# Reading the interface of a minibinder for a DUF4913 protein

The target was a DUF4913 domain-containing protein from Streptomyces, possibly a single domain of it.

Target sequence: MPTMSAEHPEDPEVQEEPAPPTQPEADGTDEDDQEAESKPQFILYLDGAEYVQQLRRLTLWVHHVLLPVYGSEVTSSTPWCTRWWEHAEAVVRLHGLWLAWGDLTGPGSDALGPATWHRDHLTSVMNTLRGTDGPFAGCKPGIHRKSDPFPIGEADPFAP

Starting 64-residue binder: SDLEQLQSYLDQMARYVAERDHASFNRTARKFLKFHAALFKSGRLSHRNANYFFEPFLDLVDAN

Computed backbone of the complex, before any changes:
Amino acid sequence: MPTMSAEHPEDPEVQEEPAPPTQPEADGTDEDDQEAESKPQFILYLDGAEYVQQLRRLTLWVHHVLLPVYGSEVTSSTPWCTRWWEHAEAVVRLHGLWLAWGDLTGPGSDALGPATWHRDHLTSVMNTLRGTDGPFAGCKPGIHRKSDPFPIGEADPFAP
Amino acid sequence: SDLEQLQSYLDQMARYVAERDHASFNRTARKFLKFHAALFKSGRLSHRNANYFFEPFLDLVDAN
Repeated sequence: MPTMSAEHPEDPEVQEEPAPPTQPEADGTDEDDQEAESKPQFILYLDGAEYVQQLRRLTLWVHHVLLPVYGSEVTSSTPWCTRWWEHAEAVVRLHGLWLAWGDLTGPGSDALGPATWHRDHLTSVMNTLRGTDGPFAGCKPGIHRKSDPFPIGEADPFAP
Repeated sequence: SDLEQLQSYLDQMARYVAERDHASFNRTARKFLKFHAALFKSGRLSHRNANYFFEPFLDLVDAN
């Protein structure tokens, strides 16, 4: 009985995802100096307003794309800090994960991109960050704990 | 369709940037984020399409 669903516009909902061959942009097709300026640099190279901008973009991606799917239960053996951006290691590793996501799932990527990202980048980053010896190990749910300073050493290569 | 709805949110946000209507932008951005995450989490949005719609969203946030 096709009474229907006649809320008609529905026919389109069965339309599969469009099969976009490539996203409209030829993104990295341009390998000149302009392309270098248009691509986000790794966050370790940034400061000031550029750092703040990239951290905001990363945070939106982490909270709204990455964690809703890949954030597993938080336990003492798989910790997560809700103020993760206070951990420099987390910022740099998650940014690298996000850059890899863009390369492996963006325009020009091949069908193996998602599998490569899962195997080579997602697993490595999340296991490192959420390990019992990782940067979040001293944090409790909702409570960020700042780590003790690393003992870098006192050698001075400019001393006599 | 779900993809058309995602695009509709992006088109609305682009208009709000041009109008400098930050409150409507923010409200629409929250709807976009919620819908995008729900689609991706439920498997209704491929990794490629998740990226395709999220990158322009980030560009709009930067422009707002």

Structures and outcomes alike were computed rather than measured, with each binding change reflecting a prediction for that variant's interface.

The binder sat mainly on its third helix. There, H47, A50 and N51 met target W101, while R48 hydrogen-bonded to target S109. Binder F54, L58 and V61 shared target L60, and binder E55, D59 and D62 formed salt bridges with target R57. From helix 2, L33 leaned on target H64, and F40 on target V65, V69 and W101.

Each variant changed one binder residue in the template, the best design so far.

## 1. Position 45, L to N

With L to N at position 45, predicted binding was far poorer. This loop leucine had no steady target contact, yet the variant could not be placed reliably. The contacts offered no explanation.

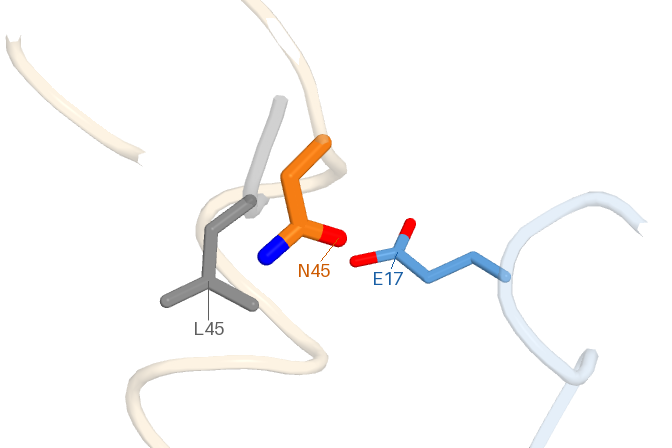
L to N at position 45 near target E17, overlaid on the template's pose, with the old side chain gray, the new one orange and target residues blue. Dashes in these pictures mark polar contacts in a single prediction; the discussion ignores those that don't recur across predictions.

## 2. Position 45, L to F

Introducing L to F at position 45 sharply decreased predicted affinity. Phenylalanine preserved the loop residue's hydrophobic character, but the binder again found no dependable pose, so hydrophobicity alone seemed insufficient.

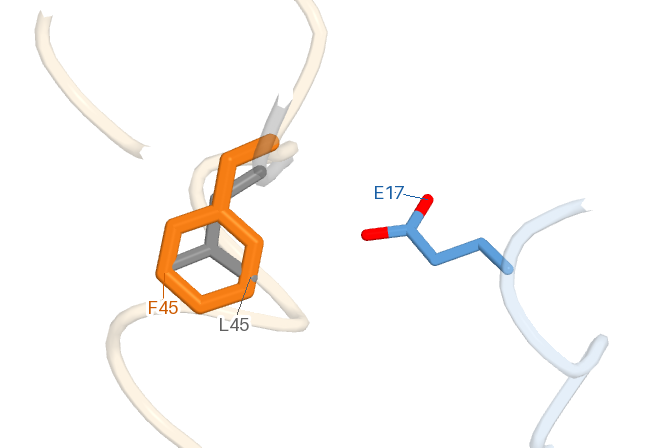
L to F at position 45 near target E17, overlaid on the template's pose.

## 3. Position 58, L to Q

Modelled binding after L to Q at position 58 was about the same. Like leucine, glutamine in this helix 3 site lay against target R57 and L60 and hydrogen-bonded to R57, but it lost target W98. The pose shifted: binder H47 gained contacts with target W101 and W117, while binder V61 and D62 lost some packing. These effects may have cancelled, and the template was kept.

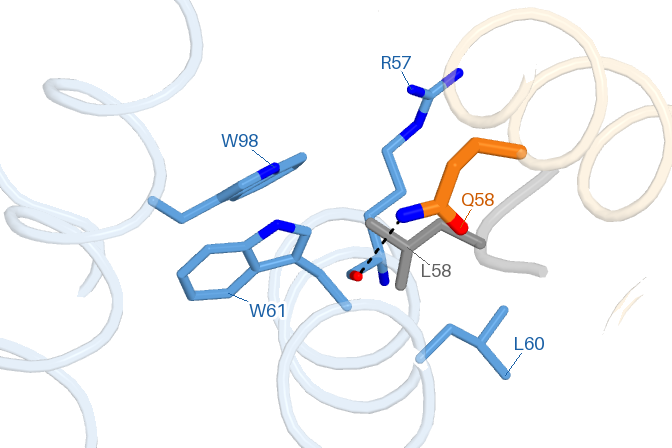
L to Q at position 58, with target R57, L60, W61 and W98.

## 4. Position 45, L to Y

The change L to Y at position 45 probably made a much worse binder, with no trustworthy pose. As both polar and aromatic replacements fared badly, leucine's particular shape may have supported the loop leading into helix 3.

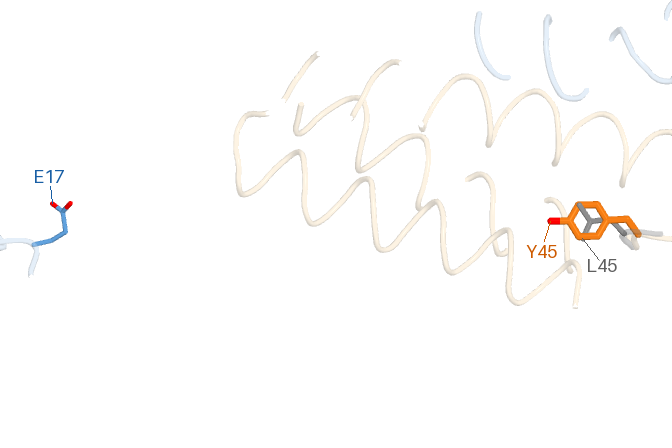
L to Y at position 45 near target E17.

## 5. Position 58, L to N

The variant with L to N at position 58 lost much of its predicted affinity and had no reliable pose. Leucine had rested on target R57, L60 and W98. Asparagine is one methylene shorter than the tolerated glutamine and less suited to helices, so it may have put a polar group where nonpolar packing was needed.

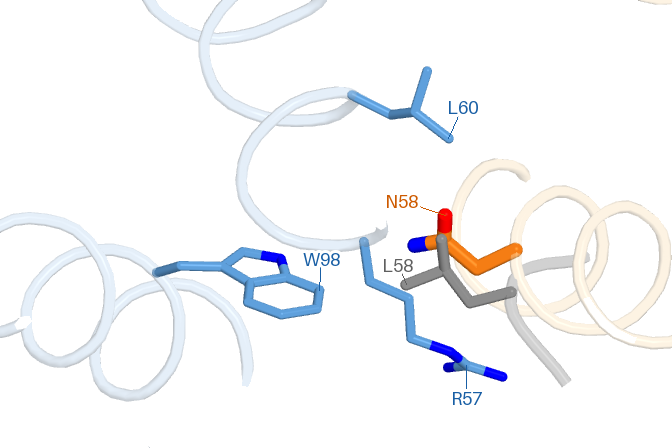
L to N at position 58, with target R57, L60 and W98.

## 6. Position 40, F to A

With F to A at position 40, binding was expected to be poorer. The ring on helix 2 had spanned target V65, V69 and W101, whereas alanine only grazed V69. Binder H47 reached target W117 in the shifted pose, but this apparently could not replace the lost hydrophobic cover.

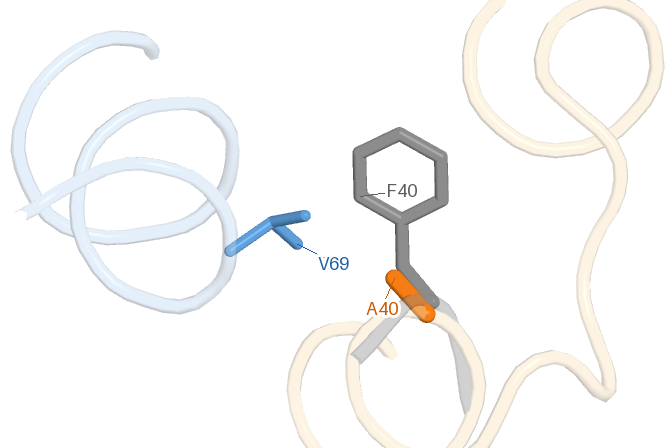
F to A at position 40 beside target V69, with the old binder overlaid on the new pose.

## 7. Position 41, K to F

Introducing K to F at position 41 greatly reduced predicted affinity and left the pose uncertain. The helix 2 lysine had only brushed target P68 and V69. A rigid ring may have fitted this edge poorly, though such light contacts could not establish the cause.

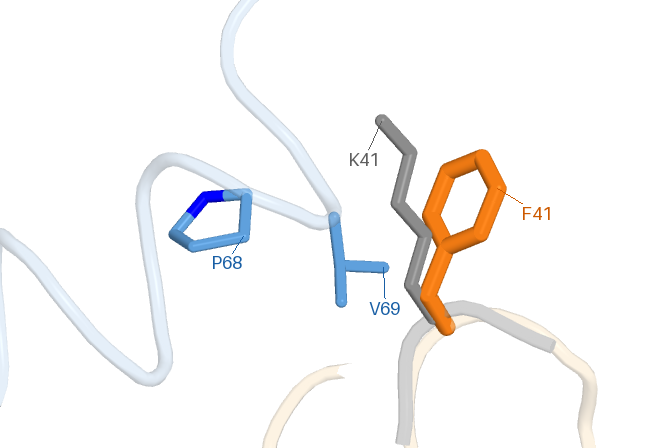
K to F at position 41, with target P68 and V69.

## 8. Position 33, L to F

Computed binding after L to F at position 33 was far weaker, with no convincing placement. Leucine had nestled against target H64 from helix 2, and that space may have been too tight for a larger, flat side chain.

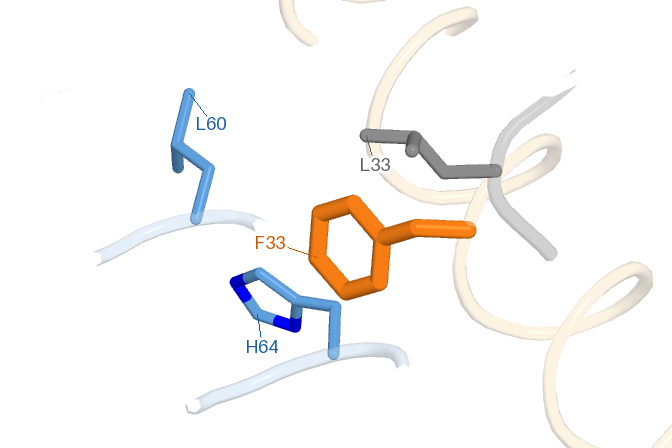
L to F at position 33, with target L60 and H64.

## 9. Position 59, D to N

The change D to N at position 59 gave a better predicted binder, which became the template. On helix 3, a salt bridge to target R57 became a neutral hydrogen bond. The pose also shifted, giving binder H47 new contacts with target Y70, W101 and W117. The benefit may have come from this reseating more than from the amide itself.

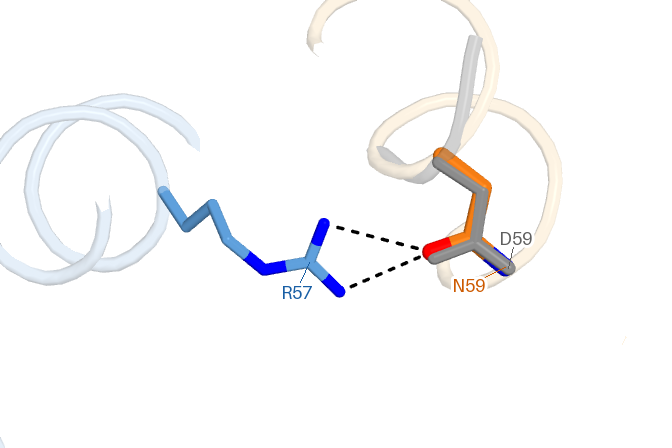
D to N at position 59, with target R57.

## 10. Position 50, A to R

The variant with A to R at position 50 suffered a large loss of predicted affinity and could not be positioned with confidence. Alanine's methyl group had sat against target W101, probably leaving little room on this face of helix 3 for a long, charged side chain.

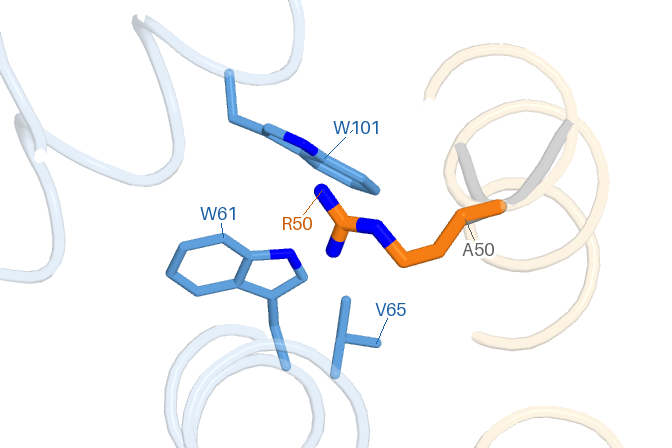
A to R at position 50, overlaid on the template's pose, with target W61, V65 and W101.

## 11. Position 48, R to H

With R to H at position 48, predicted binding was far better. Arginine, early in helix 3, had hydrogen-bonded to target S109 and its backbone. Histidine kept a bond to S109, added one to the backbone of target D110, and pressed against target T105 and P114. Binder N51 also gained packing on T105 and a bond to the backbone of target G102. A compact polar ring seemed to suit this site by combining packing with hydrogen bonding. This became the template.

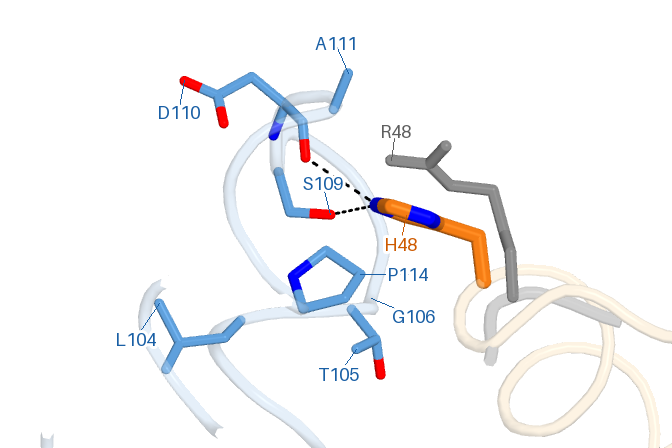
R to H at position 48, with target residues including T105, S109, D110 and P114.

## 12. Position 26, N to D

Introducing N to D at position 26 left predicted affinity essentially unchanged. Neither residue at this helix 2 site held a steady target contact. As the pose moved, binder F40 regained target W101 and binder N51 lost its bond to target G102. The change was not kept.

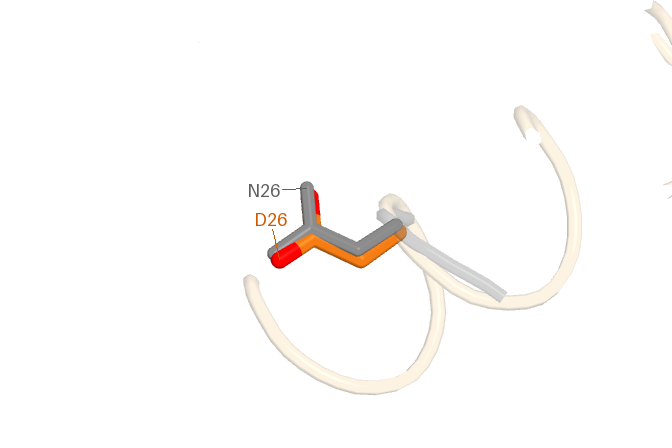
N to D at position 26, with no target residue close enough to draw.

## 13. Position 59, N to W

Modelled binding after N to W at position 59 was weaker. Asparagine had hydrogen-bonded to target R57, which tryptophan hardly reached. In the shifted pose, binder A37 met target P68, but binder L58 lost its backbone bond to R57 and binder V61 left target R56. The site appeared to prefer a small hydrogen-bond acceptor.

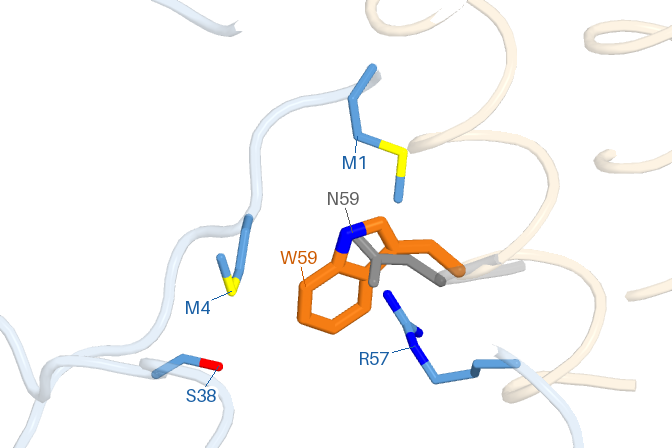
N to W at position 59, with target M1, M4, S38 and R57.

## 14. Position 46, S to D

The change S to D at position 46 probably made a better binder, and it became the template. Neither loop residue steadily touched the target. The pose shifted, bringing binder A37 onto target P68 and binder F40 onto target W101, while binder N51 lost its bond to target G102. Aspartate often stabilizes the start of a helix and may have done so for helix 3, but the contacts did not settle this.

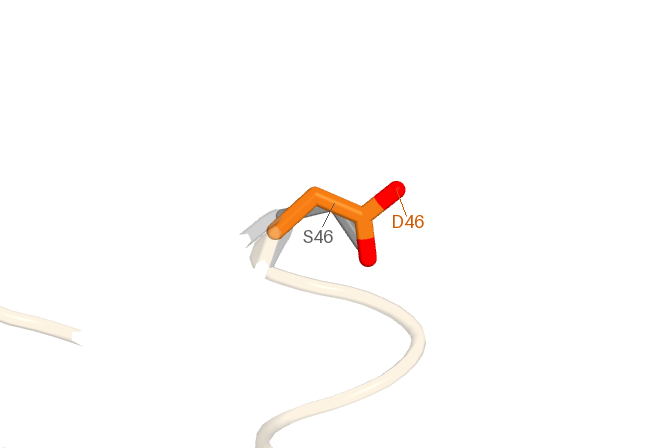
S to D at position 46, with no target residue close enough to draw.

## 15. Position 55, E to D

The variant with E to D at position 55 kept about the same predicted affinity and was not adopted. Both acids formed a salt bridge from helix 3 to target R57, suggesting that the flexible arginine accommodated either length.

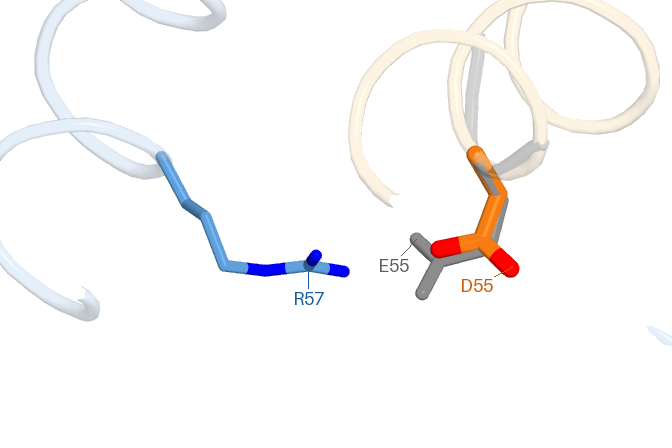
E to D at position 55, with target R57.

## 16. Position 59, N to D

With N to D at position 59, binding was predicted to be comparable, so asparagine stayed. The hydrogen bond to target R57 reverted to a salt bridge. Asparagine's earlier advantage thus seemed to depend on the background, which now included D46 and H48.

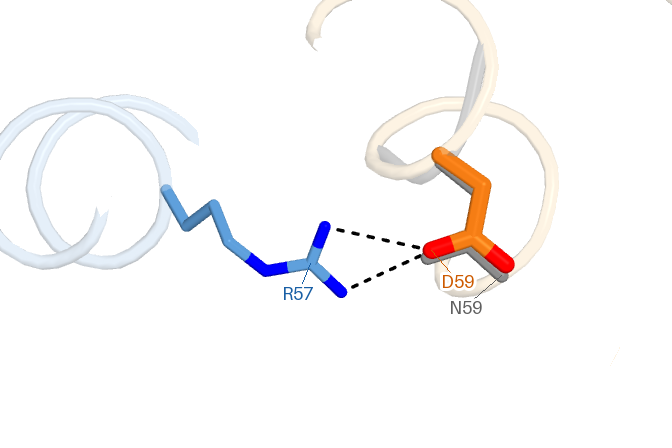
N to D at position 59, with target R57.

## 17. Position 47, H to I

Introducing H to I at position 47 decreased predicted affinity. At the start of helix 3, histidine had hydrogen-bonded to target Y70 and contacted target W101, P114 and H118. Isoleucine packed against target W101, T105, P114 and W117 but could not make that bond. The pose shifted, and binder H48 traded its bonds to target S109 and D110 for one to the T105 backbone. Binder F40 also reached Y70, but the new packing apparently did not repay the polar losses.

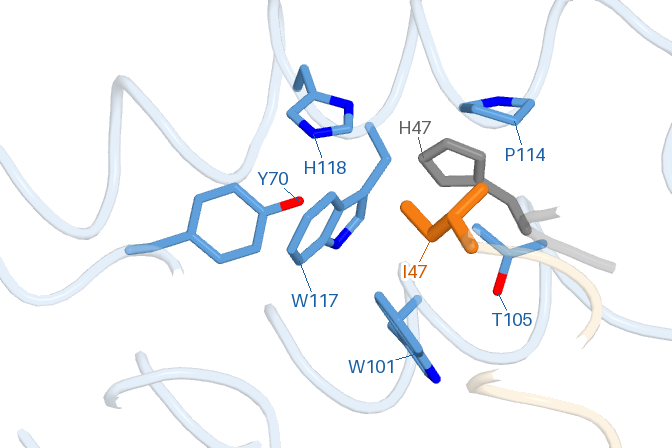
H to I at position 47, with target Y70, W101, T105, P114, W117 and H118.

## 18. Position 27, R to E

Computed binding after R to E at position 27 was about the same, and the template stood. The pose moved, but neither residue at this helix 2 site steadily contacted the target, which probably explained the tolerance of a reversed charge.

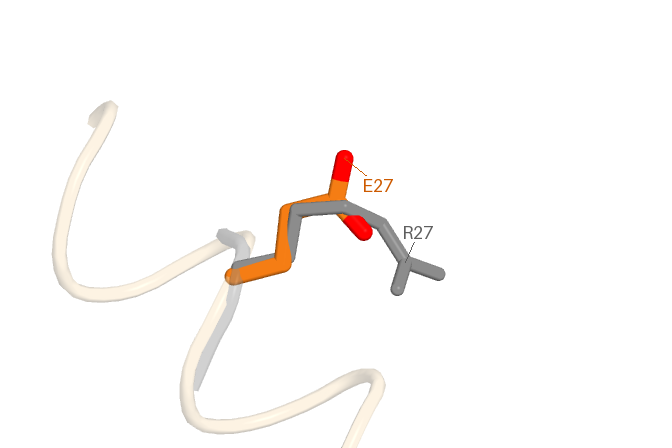
R to E at position 27, with no target residue close enough to draw.

## What this target wants from a binder

The best design carried S to D at position 46, R to H at position 48 and D to N at position 59. Its interface was confidently modelled, and its predicted binding was far better than at the start.

Final sequence: SDLEQLQSYLDQMARYVAERDHASFNRTARKFLKFHAALFKSGRLDHHNANYFFEPFLNLVDAN

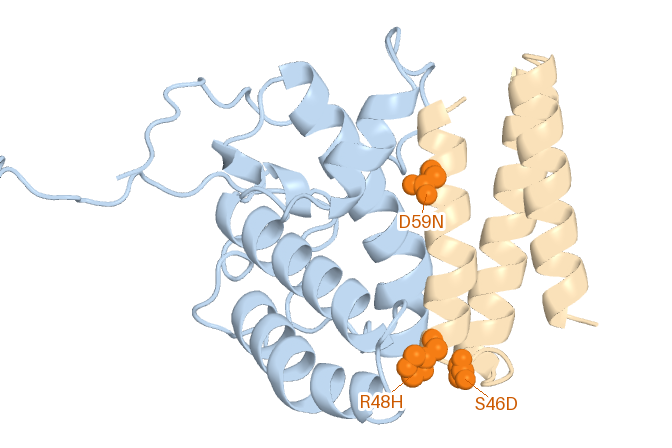
The final complex, with the target pale blue, the binder pale orange and side chains differing from the start as orange spheres.

The predictions favored histidines at binder positions 47 and 48, combining packing around target P114 with hydrogen bonds to target Y70, S109 and D110, and an aspartate just before them. In the hydrophobic middle, they favored phenylalanine at 40, alanine at 50 and leucine at 33 and 58, although glutamine was tolerated at 58. Binder F54 lay against target L60, W61, H64 and V65 but was never varied.

Facing target R57, the predictions favored oxygen-bearing partners: either acid at 55, and asparagine or aspartate at 59. Binder N51, V61 and D62 also contributed contacts but went untested.

The changes to avoid were added bulk at 33, 41, 50 or 59, a small residue at 40, isoleucine at 47 and asparagine at 58. Leucine 45 was also best left alone, despite making no steady contact with the target.